The target was enterobactin synthase component D.

Target sequence: MKTRFSFIDLTLPTVTQRIIVTHYDVNTLESEDLLILPHYQTLVRAVPQRKAEHLAGRLAAREALRGLNCEARLLAVGSHRQPLWPEGIIGSISHTASLALAAVAKDSGRLCGLGIDIESVLSSKQTEEIIDGVIQREEYALLRQATLSVEEALTIIFSAKESLFKALFRHVGEYFEFSAAHITMLSPQTQRFTLQLVQPLTATLPAGMTFNGQWHYLDGKIVTLIRF

Starting minibinder: MNLREKLYRVDGILKEVIEILREKLGVTILAISVSEEESGEFLLKIRYEKDGRIDRREVRFDPETITVEGLLILLAAAIFGLN

A model of the two together, with the target as the first chain:
């Protein structure tokens, strides 16, 4: 499969996070391309787009691992279909129809997390369909942004909550709903946001805990990052 | 030079340029995108803060020949309107 790498660096208060971007074309996928994956058998019945995005995500993750001077490898899949990151590494993968993103960082051994997500801006119809599942009444005021459409604002919030889920999953170990966190700040000027837990998730993740993140535009799509 | 080697080389140059922009020119980089165009040039997009204002610029350069001084000149020209 034809692929090209690029990267995004996002400045955080104490660190810069790199996101590896893999541009891929599903029309260049050949069946032999999947044989490099340890778990290729799990993909044999998938449609071509699913095969391509999965492969591209693993290639992006391998490139991200190289950036940490780790032994780069194609990651296997765990029992919950998650990527199996090397010991001492946290990571997150996300993809669209033509882009696959991966970010990695060293595990500090404390409460730390890393989540990324990429989304196409929602249509008006998609916005109407999902808005009540993504945000609650307390969050509606943040949709009224002078420089953002409602669709764009909801896309950022949806993606931010997806990134939070990915960043927290290693600590929570189970599904939690969008309603478990509220967007409390959304700044188009700085492209930053804050999410706050409105219910406890674990003993170390109490209600009221906040998570800061940011978004970035890539090829007209929205990328969100949470790292703590 | 392959793409990985070009990205590694440019990364080293970028780290030096970012520090100079912040310390000497009062420019804080908030986000960077680096990609290779079909021509073989690199496209660098920056989002930055200067004098309490946030703005965006992009520059193109040859990843195999670019230097710290060369990239700093390109970015300063774009940021300060010297192009």
């Amino acid at each position: 499969m034809k692929t090209r790498f690029s990267f995004i660096d996002l400045t955080l208060p104490t660190v810069t996070q790199r996101i590896i971007v893999t541009h891929y074309d599903v029309n260049t996928l050949e069946s032999e391309d999947l044989l490099i994956l340890p778990h290729y058998q799990t993909l044999v019945r998938a449609v071509p787009q699913r095969k391509a995005e999965h492969l591209a995500g693993r290639l992006a993750a391998r490139e991200a691992l190289r950036g940490l001077n780790c032994e780069a490898r194609l990651l296997a899949v765990g029992s919950h279909r998650q990527p199996l990151w090397p010991e001492g590494i946290i990571g997150s993968i996300s993809h669209t129809a033509s882009l696959a993103l991966a970010a990695v960082a060293k595990d500090s051994g404390r409460l730390c997390g890393l989540g990324i997500d990429i989304e196409s801006v929602l249509s008006s119809k998609q916005t109407e369909e999902i808005i009540d599942g993504v945000i609650q009444r307390e969050e509606y005021a943040l949709l009224r942004q002078a420089t953002l459409s409602v669709e764009e604002a909801l896309t950022i919030i949806f993606s931010a909550k997806e990134s939070l889920f990915k960043a927290l999953f290693r600590h929570v170990g189970e599904y939690f709903e969008f309603s478990a966190a509220h967007i409390t700040m959304l700044s188009p000027q700085t492209q930053r946001f804050t999410l706050q837990l409105v219910q406890p998730l674990t003993a170390t993740l109490p209600a009221g805990m906040t998570f800061n993140g940011q978004w970035h535009y890539l090829d007209g799509k929205i990328v969100t990052l949470i790292r703590f | 030079m392959n793409l990985r080697e070009k990205l590694y080389r440019v990364d080293g140059i970028l780290k030096e340029v970012i520090e100079i922009l912040r310390e000497k020119l009062g420019v804080t980089i908030l986000a960077i995108s680096v990609s290779e165009e079909e021509s073989g040039e690199f496209l660098l997009k920056i989002r930055y803060e200067k004098d309490g204002r946030i703005d965006r610029r992009e520059v193109r350069f040859d990843p195999e020949t670019i230097t710290v001084e060369g990239l700093l000149i390109l970015l300063a020209a774009a940021i300060f309107g010297l192009n």

All structures and binding effects here were computed rather than measured, and may not hold in an experiment.

The first mutant was I32F/R56E/A76V. Binder I32, on the first strand, had paired its backbone with target D9. R56, on the third strand, had hydrogen-bonded to target Q191, and A76, on the second helix, had no lasting contact. The mutant was predicted to bind far worse than the start, which remained the working design. No reliable pose emerged, so contacts could not explain the loss.

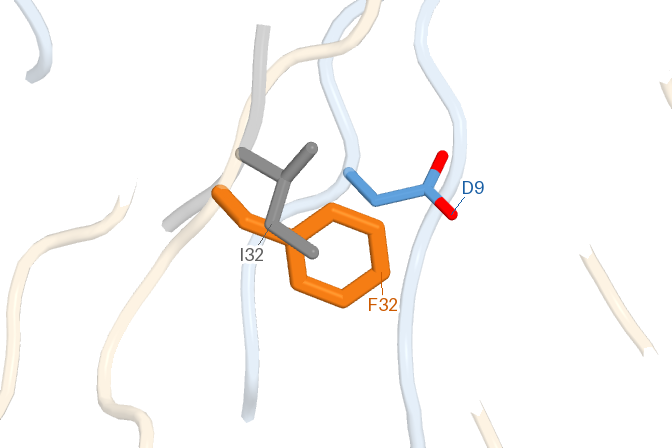
I32F near target D9, with the old side chain gray, the new one orange and target residues blue. These views use one predicted model apiece and draw its polar contacts as dashes; the description keeps to bonds found in a majority of the models.

D11P/A31Q changed a first-helix aspartate that formed a salt bridge with target R18 near the like-charged D9, and a first-strand alanine that grazed target D9, L10 and H216. The computed binding call was much weaker than the working design. The mutant could not be placed with confidence. Proline may have disrupted the helix, though its effect was not isolated.

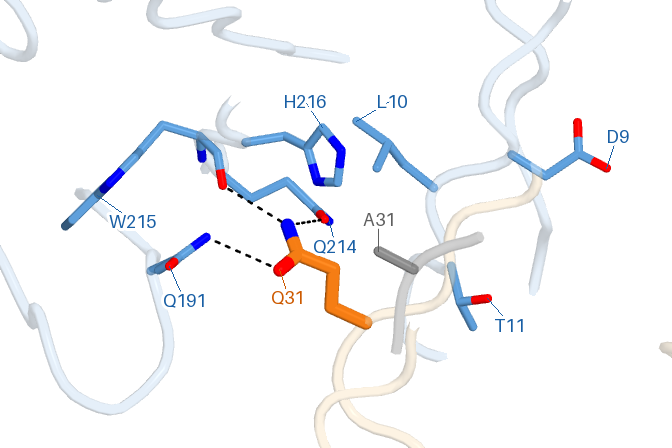
A31Q with nearby target residues, including D9, L10, T11 and H216.

L7F/V34N altered two binder residues that rested against target F7, one from the first helix and one from the first strand. The pair sharply weakened predicted binding. The new phenylalanine touched target F5, S6 and F7, while N34 kept the backbone pairing with target F7 but lost the packing. A polar amide probably suited this aromatic patch poorly, and the larger ring may also have fitted badly.

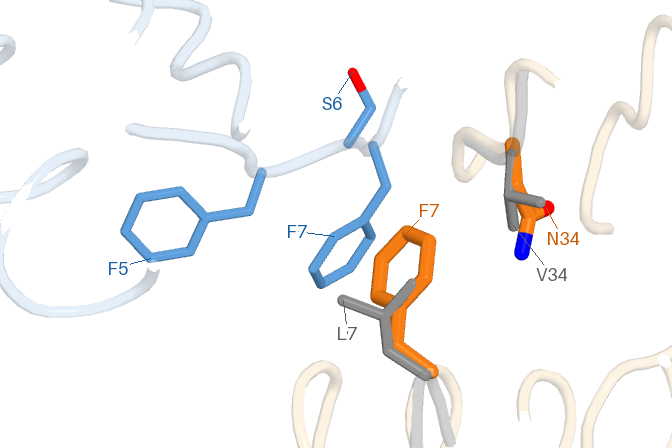
L7F and V34N beside target F5, S6 and F7.

Next came R4E/E36Q/R47T. Binder R4 had formed a salt bridge with target E63, and binder E36 another with target R4. R47, on the second strand, had bonded to the target T190 backbone and leaned on Q191. The edits hurt modelled binding badly. With no dependable pose, the reason stayed uncertain, but removing those charge pairs and putting an acid near target E63 were plausible costs.

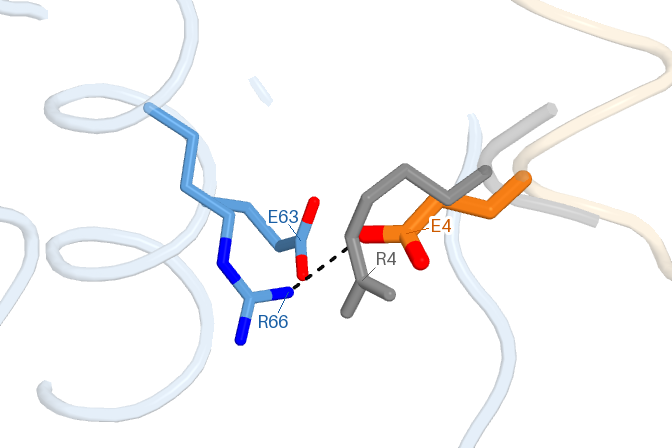
Binder edit R4E with target E63 and R66.

D11F/R56K replaced the binder's partners for target R18 and Q191. If it were adopted, the prediction ran, the target would be held far more weakly. F11 lay against target F7 and R18, and K56 only brushed target Q191. The added nonpolar contact apparently did not repay the lost salt bridge and hydrogen bond.

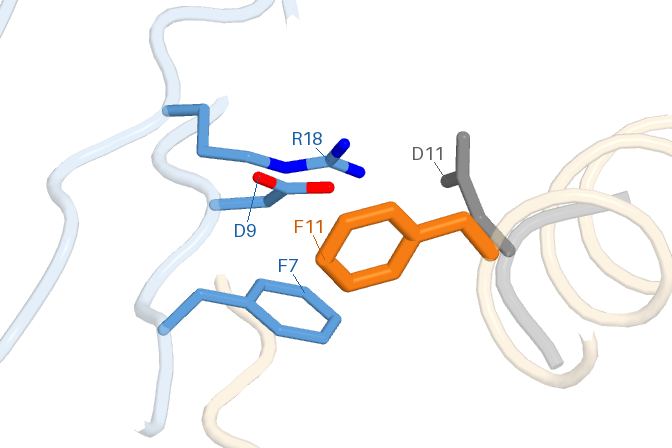
D11F among target F7, D9 and R18.

In L14Q/I29R/I32S, binder L14 had lightly touched target F7, while I29 and I32 had bonded through their backbones to target T11 and D9. Under these edits, predicted binding was far worse. No trustworthy pose was found. Making three hydrophobic residues polar at once might have unsettled the binder's own fold.

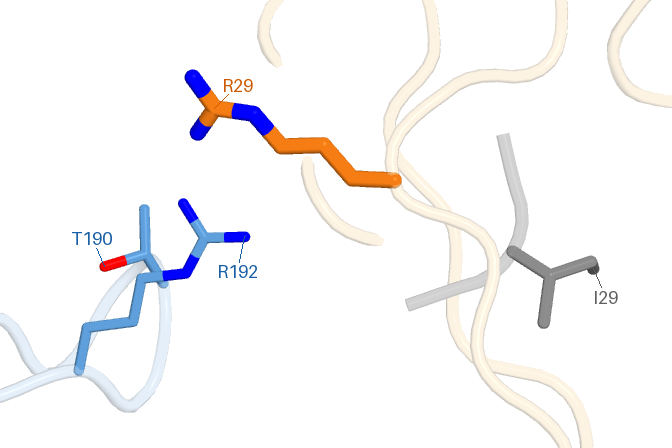
I29R, laid onto the working design's pose, near target T190 and R192.

D11W/L30N/S33M changed the aspartate paired with target R18, the leucine whose backbone bonded to target T11, and the serine hydrogen-bonded to target H216. This mutant was expected to bind far worse. Its placement was too uncertain to read contacts from. Bulkier side chains at 11 and 33 may have crowded the interface while removing polar bonds.

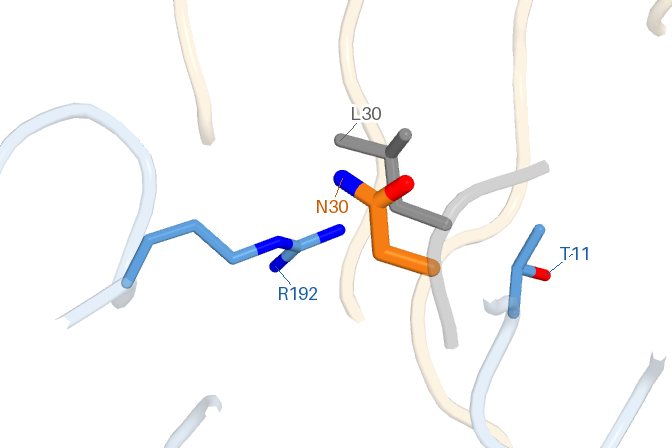
L30N beside target T11 and R192.

S35E/R47I/R56Q edited a first-strand serine that skimmed target S6, along with the arginines bonded to target T190 and Q191. The predicted call was greatly weakened binding. E35 packed against target R4 and S6 and formed a salt bridge with that arginine. However, I47 and Q56 kept only glancing contacts, and binder I29 and L30 lost hydrogen bonds to target T11. These losses probably outweighed the new charge pair.

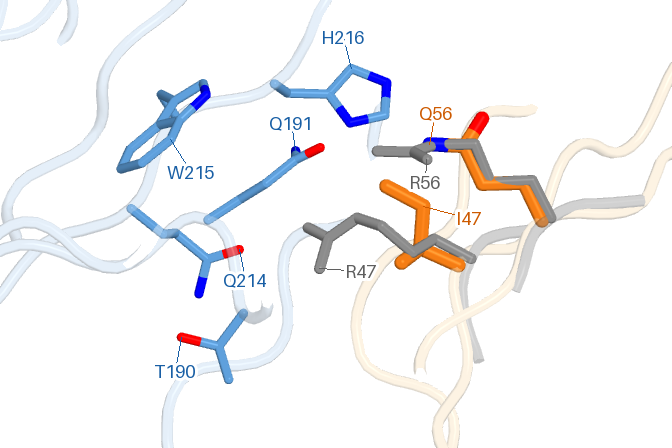
R47I and R56Q with target residues including T190, Q191 and H216.

In I32S/R53E/R56E, binder I32 had paired with the target D9 backbone, third-strand R53 had no regular partner, and R56 had bonded to target Q191. The edits greatly improved predicted binding, and the mutant became the working design. S32 kept the pairing, E53 remained without a partner, and E56 only grazed target Q191. Elsewhere, binder Y8 gained packing with target F7 and a hydrogen bond to target E63, although V34 lost its packing and binder K15 neared the like-charged target R18.

Contacts at the edited sites did not explain the gain, which may have come from altered overall charge or a reseated helix. I32S and R56E had each appeared in a mutant that fared far worse, so the accompanying edits mattered.

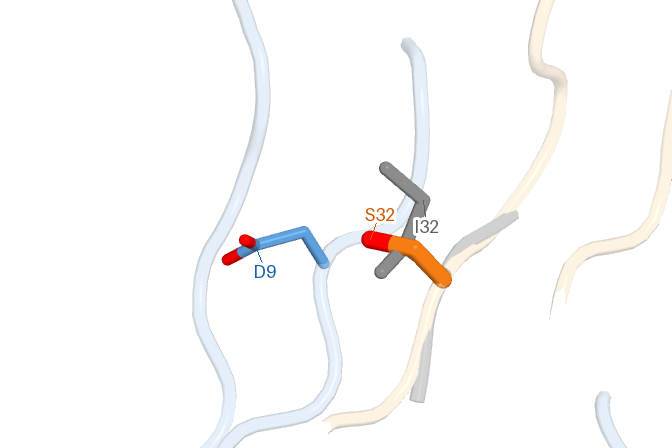
I32S opposite target D9.

L3N/S32K followed. Binder L3, early in the first helix, had rested on target R4, and S32 had met target D9 only through the backbone. The pair helped predicted binding and was carried forward. N3 kept the packing and added a hydrogen bond to the target F5 backbone, while K32 added packing and a salt bridge with target D9. Binder R4, L7 and D11 also gained packing, though Y8 lost its contact with target F7. Either new polar interaction could have contributed.

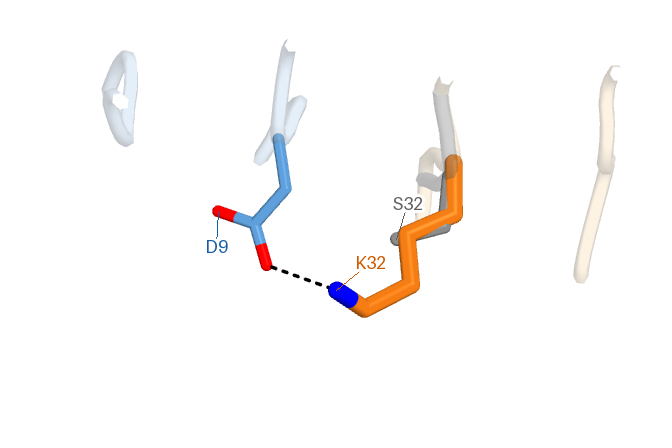
S32K opposite target D9.

D11S/K32S replaced the binder side chains that formed salt bridges with target R18 and D9. With these edits, the target was predicted to be held about as tightly, and the working design stayed. S11 hydrogen-bonded to target R18 and still touched target F7, which binder L14 now also met. S32 kept only the backbone pairing. Removing the acid near target D9 may have offset the lost charge pairs, or those pairs may have been worth little.

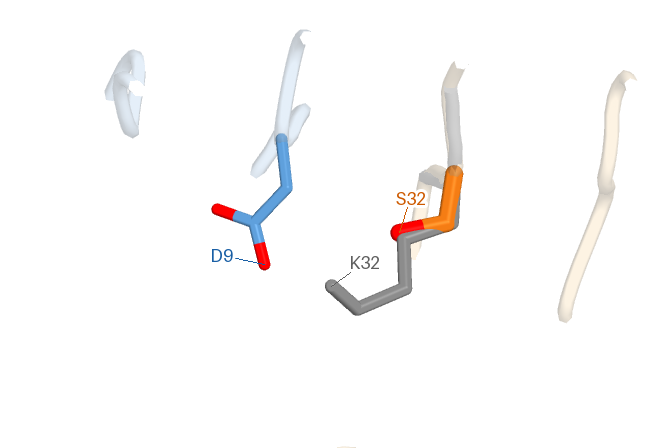
K32S beside target D9.

In S35D/K50V, binder S35 had made faint contact with target S6, and K50, on the second strand, had no persistent contact. Under these edits, computed binding was better, and both entered the working design. D35 formed a salt bridge with target R4 and packed against S6, while binder E36 and I54 lost packing with target R4 and T190, respectively. The new charge pair was the likelier cause, though an indirect effect of V50 was not excluded.

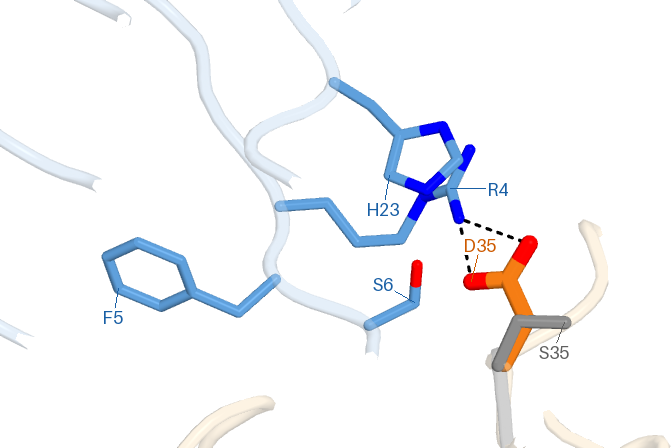
S35D with target R4, F5, S6 and H23.

L7F/D11E enlarged a leucine lying across target F5, S6 and F7, and an aspartate touching target F7 and R18. The mutant was modelled as binding far worse than the working design. The phenylalanine met the same residues as the leucine had. E11 kept the salt bridge but left target F7, and binder N3 lost its packing with target R4. Both mutants containing L7F had fared poorly, suggesting limited room under the helix, although that edit was never tried alone.

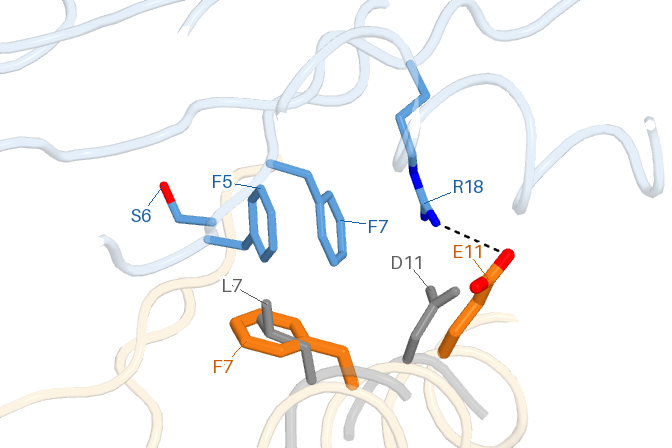
L7F and D11E with target F5, S6, F7 and R18.

N3Y/Y8R/K32R changed the binder's partners for the target F5 backbone, E63 and D9. It strongly weakened predicted binding. Y3 still bonded to that backbone, but R8 found no steady partner. R32 kept its hold on target D9 while approaching the positive target R18, and binder R4, L7 and D11 each lost some packing. A loosened helix and charge repulsion were both possible causes.

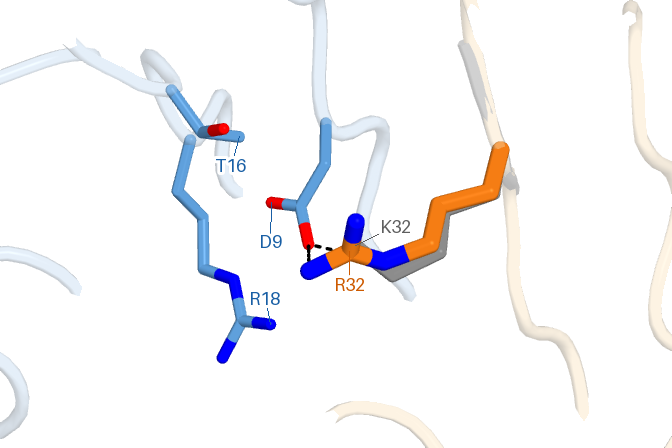
K32R among target D9, T16 and R18.

Then came N3I/D35N/I54V. Binder N3 had bonded to the target F5 backbone, D35 had paired with target R4, and I54 had brushed target Q189. The edits hurt expected binding severely. I3 scarcely reached target F5, N35 offered a hydrogen bond in place of the salt bridge, and V54 remained marginal. Binder Y8 also lost its bond to target E63, and D11 its packing with target F7. Poorer polar contacts around target R4 and F5 probably contributed.

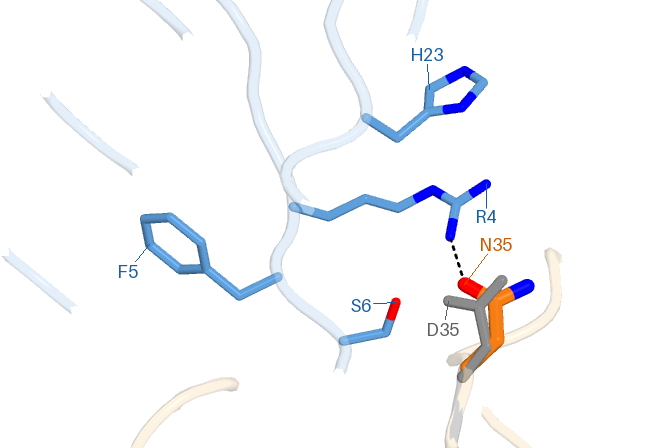
D35N with target R4, F5, S6 and H23.

K32S/D35S put serines in place of the binder residues that packed and formed salt bridges with target D9 and around target R4. Had it been adopted, the target would have been held more weakly, by prediction. S32 retained only backbone pairing, and S35 just skimmed target S6. Since K32S had been tolerated alongside D11S, either D35 mattered more or K32 was useful mainly while binder D11 remained acidic.

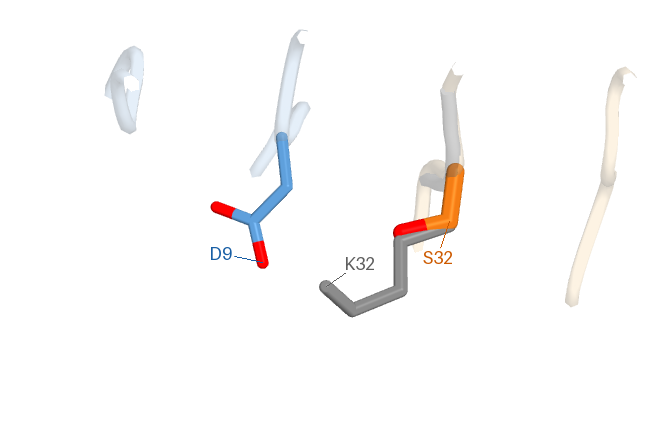
K32S facing target D9.

In R4L/E56D, binder R4 had packed against target F5 and E63, forming a salt bridge with E63 close to the positive target R66. E56 had grazed target Q191. Under these edits, predicted binding was essentially unchanged, and they were not kept. L4 preserved the packing, and D56 had no stable contact. Losing the attraction to target E63 may have been balanced by relief of repulsion from target R66.

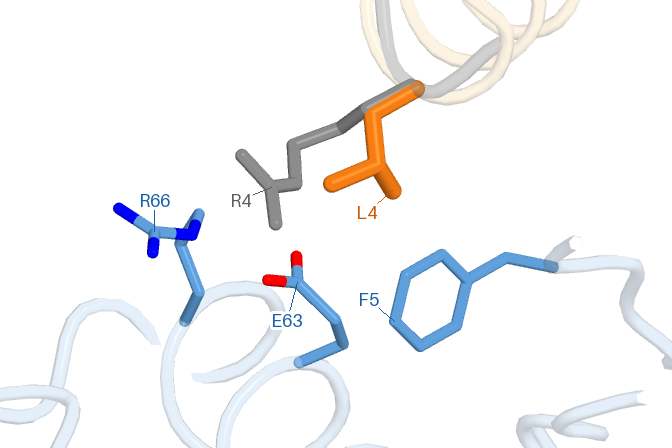
Binder edit R4L with target F5, E63 and R66.

The best design overall was the working design reached with S35D/K50V. Relative to the start it carried L3N/I32K/S35D/K50V/R53E/R56E, and it was predicted to bind far better, with a confidently modelled interface.

Final sequence: MNNREKLYRVDGILKEVIEILREKLGVTILAKSVDEEESGEFLLKIRYEVDGEIDEREVRFDPETITVEGLLILLAAAIFGLN

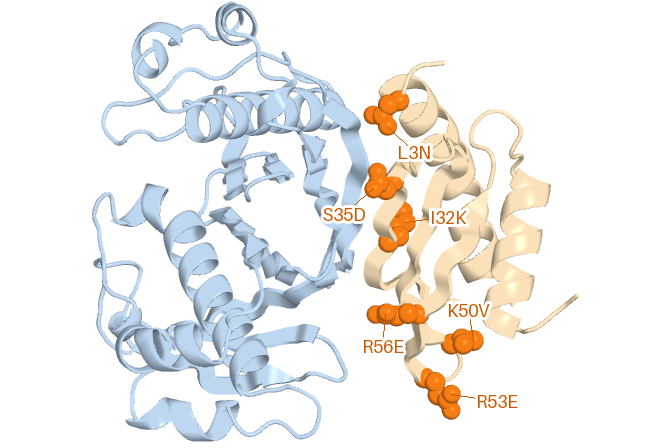
The final complex, with the target pale blue, the binder pale orange and side chains that differ from the start as orange spheres.

The predictions favored a binder whose first strand ran along target R4 to T11, held by backbone hydrogen bonds from binder positions 29, 30, 32, 34 and 36. On that strand they favored complementary charges, with aspartate at 35 for target R4 and, less certainly, lysine at 32 for target D9. Around target F7 they favored moderately sized hydrophobic residues, binder L7 and V34. The helix did best with N3 bonding to the target F5 backbone, Y8 to target E63, and a short polar residue at 11, aspartate or serine, to target R18. Binder R47 stayed against target Q191, position 4 tolerated leucine, and acids at 53 and 56 accompanied the largest gain without a clear contact explanation.

The predictions disfavored mutants with proline or larger side chains at binder position 11, phenylalanine at 7, polar replacements at 29, 30 or 34, or loss of R47. Because every mutant combined edits, these preferences for individual positions remained inferences.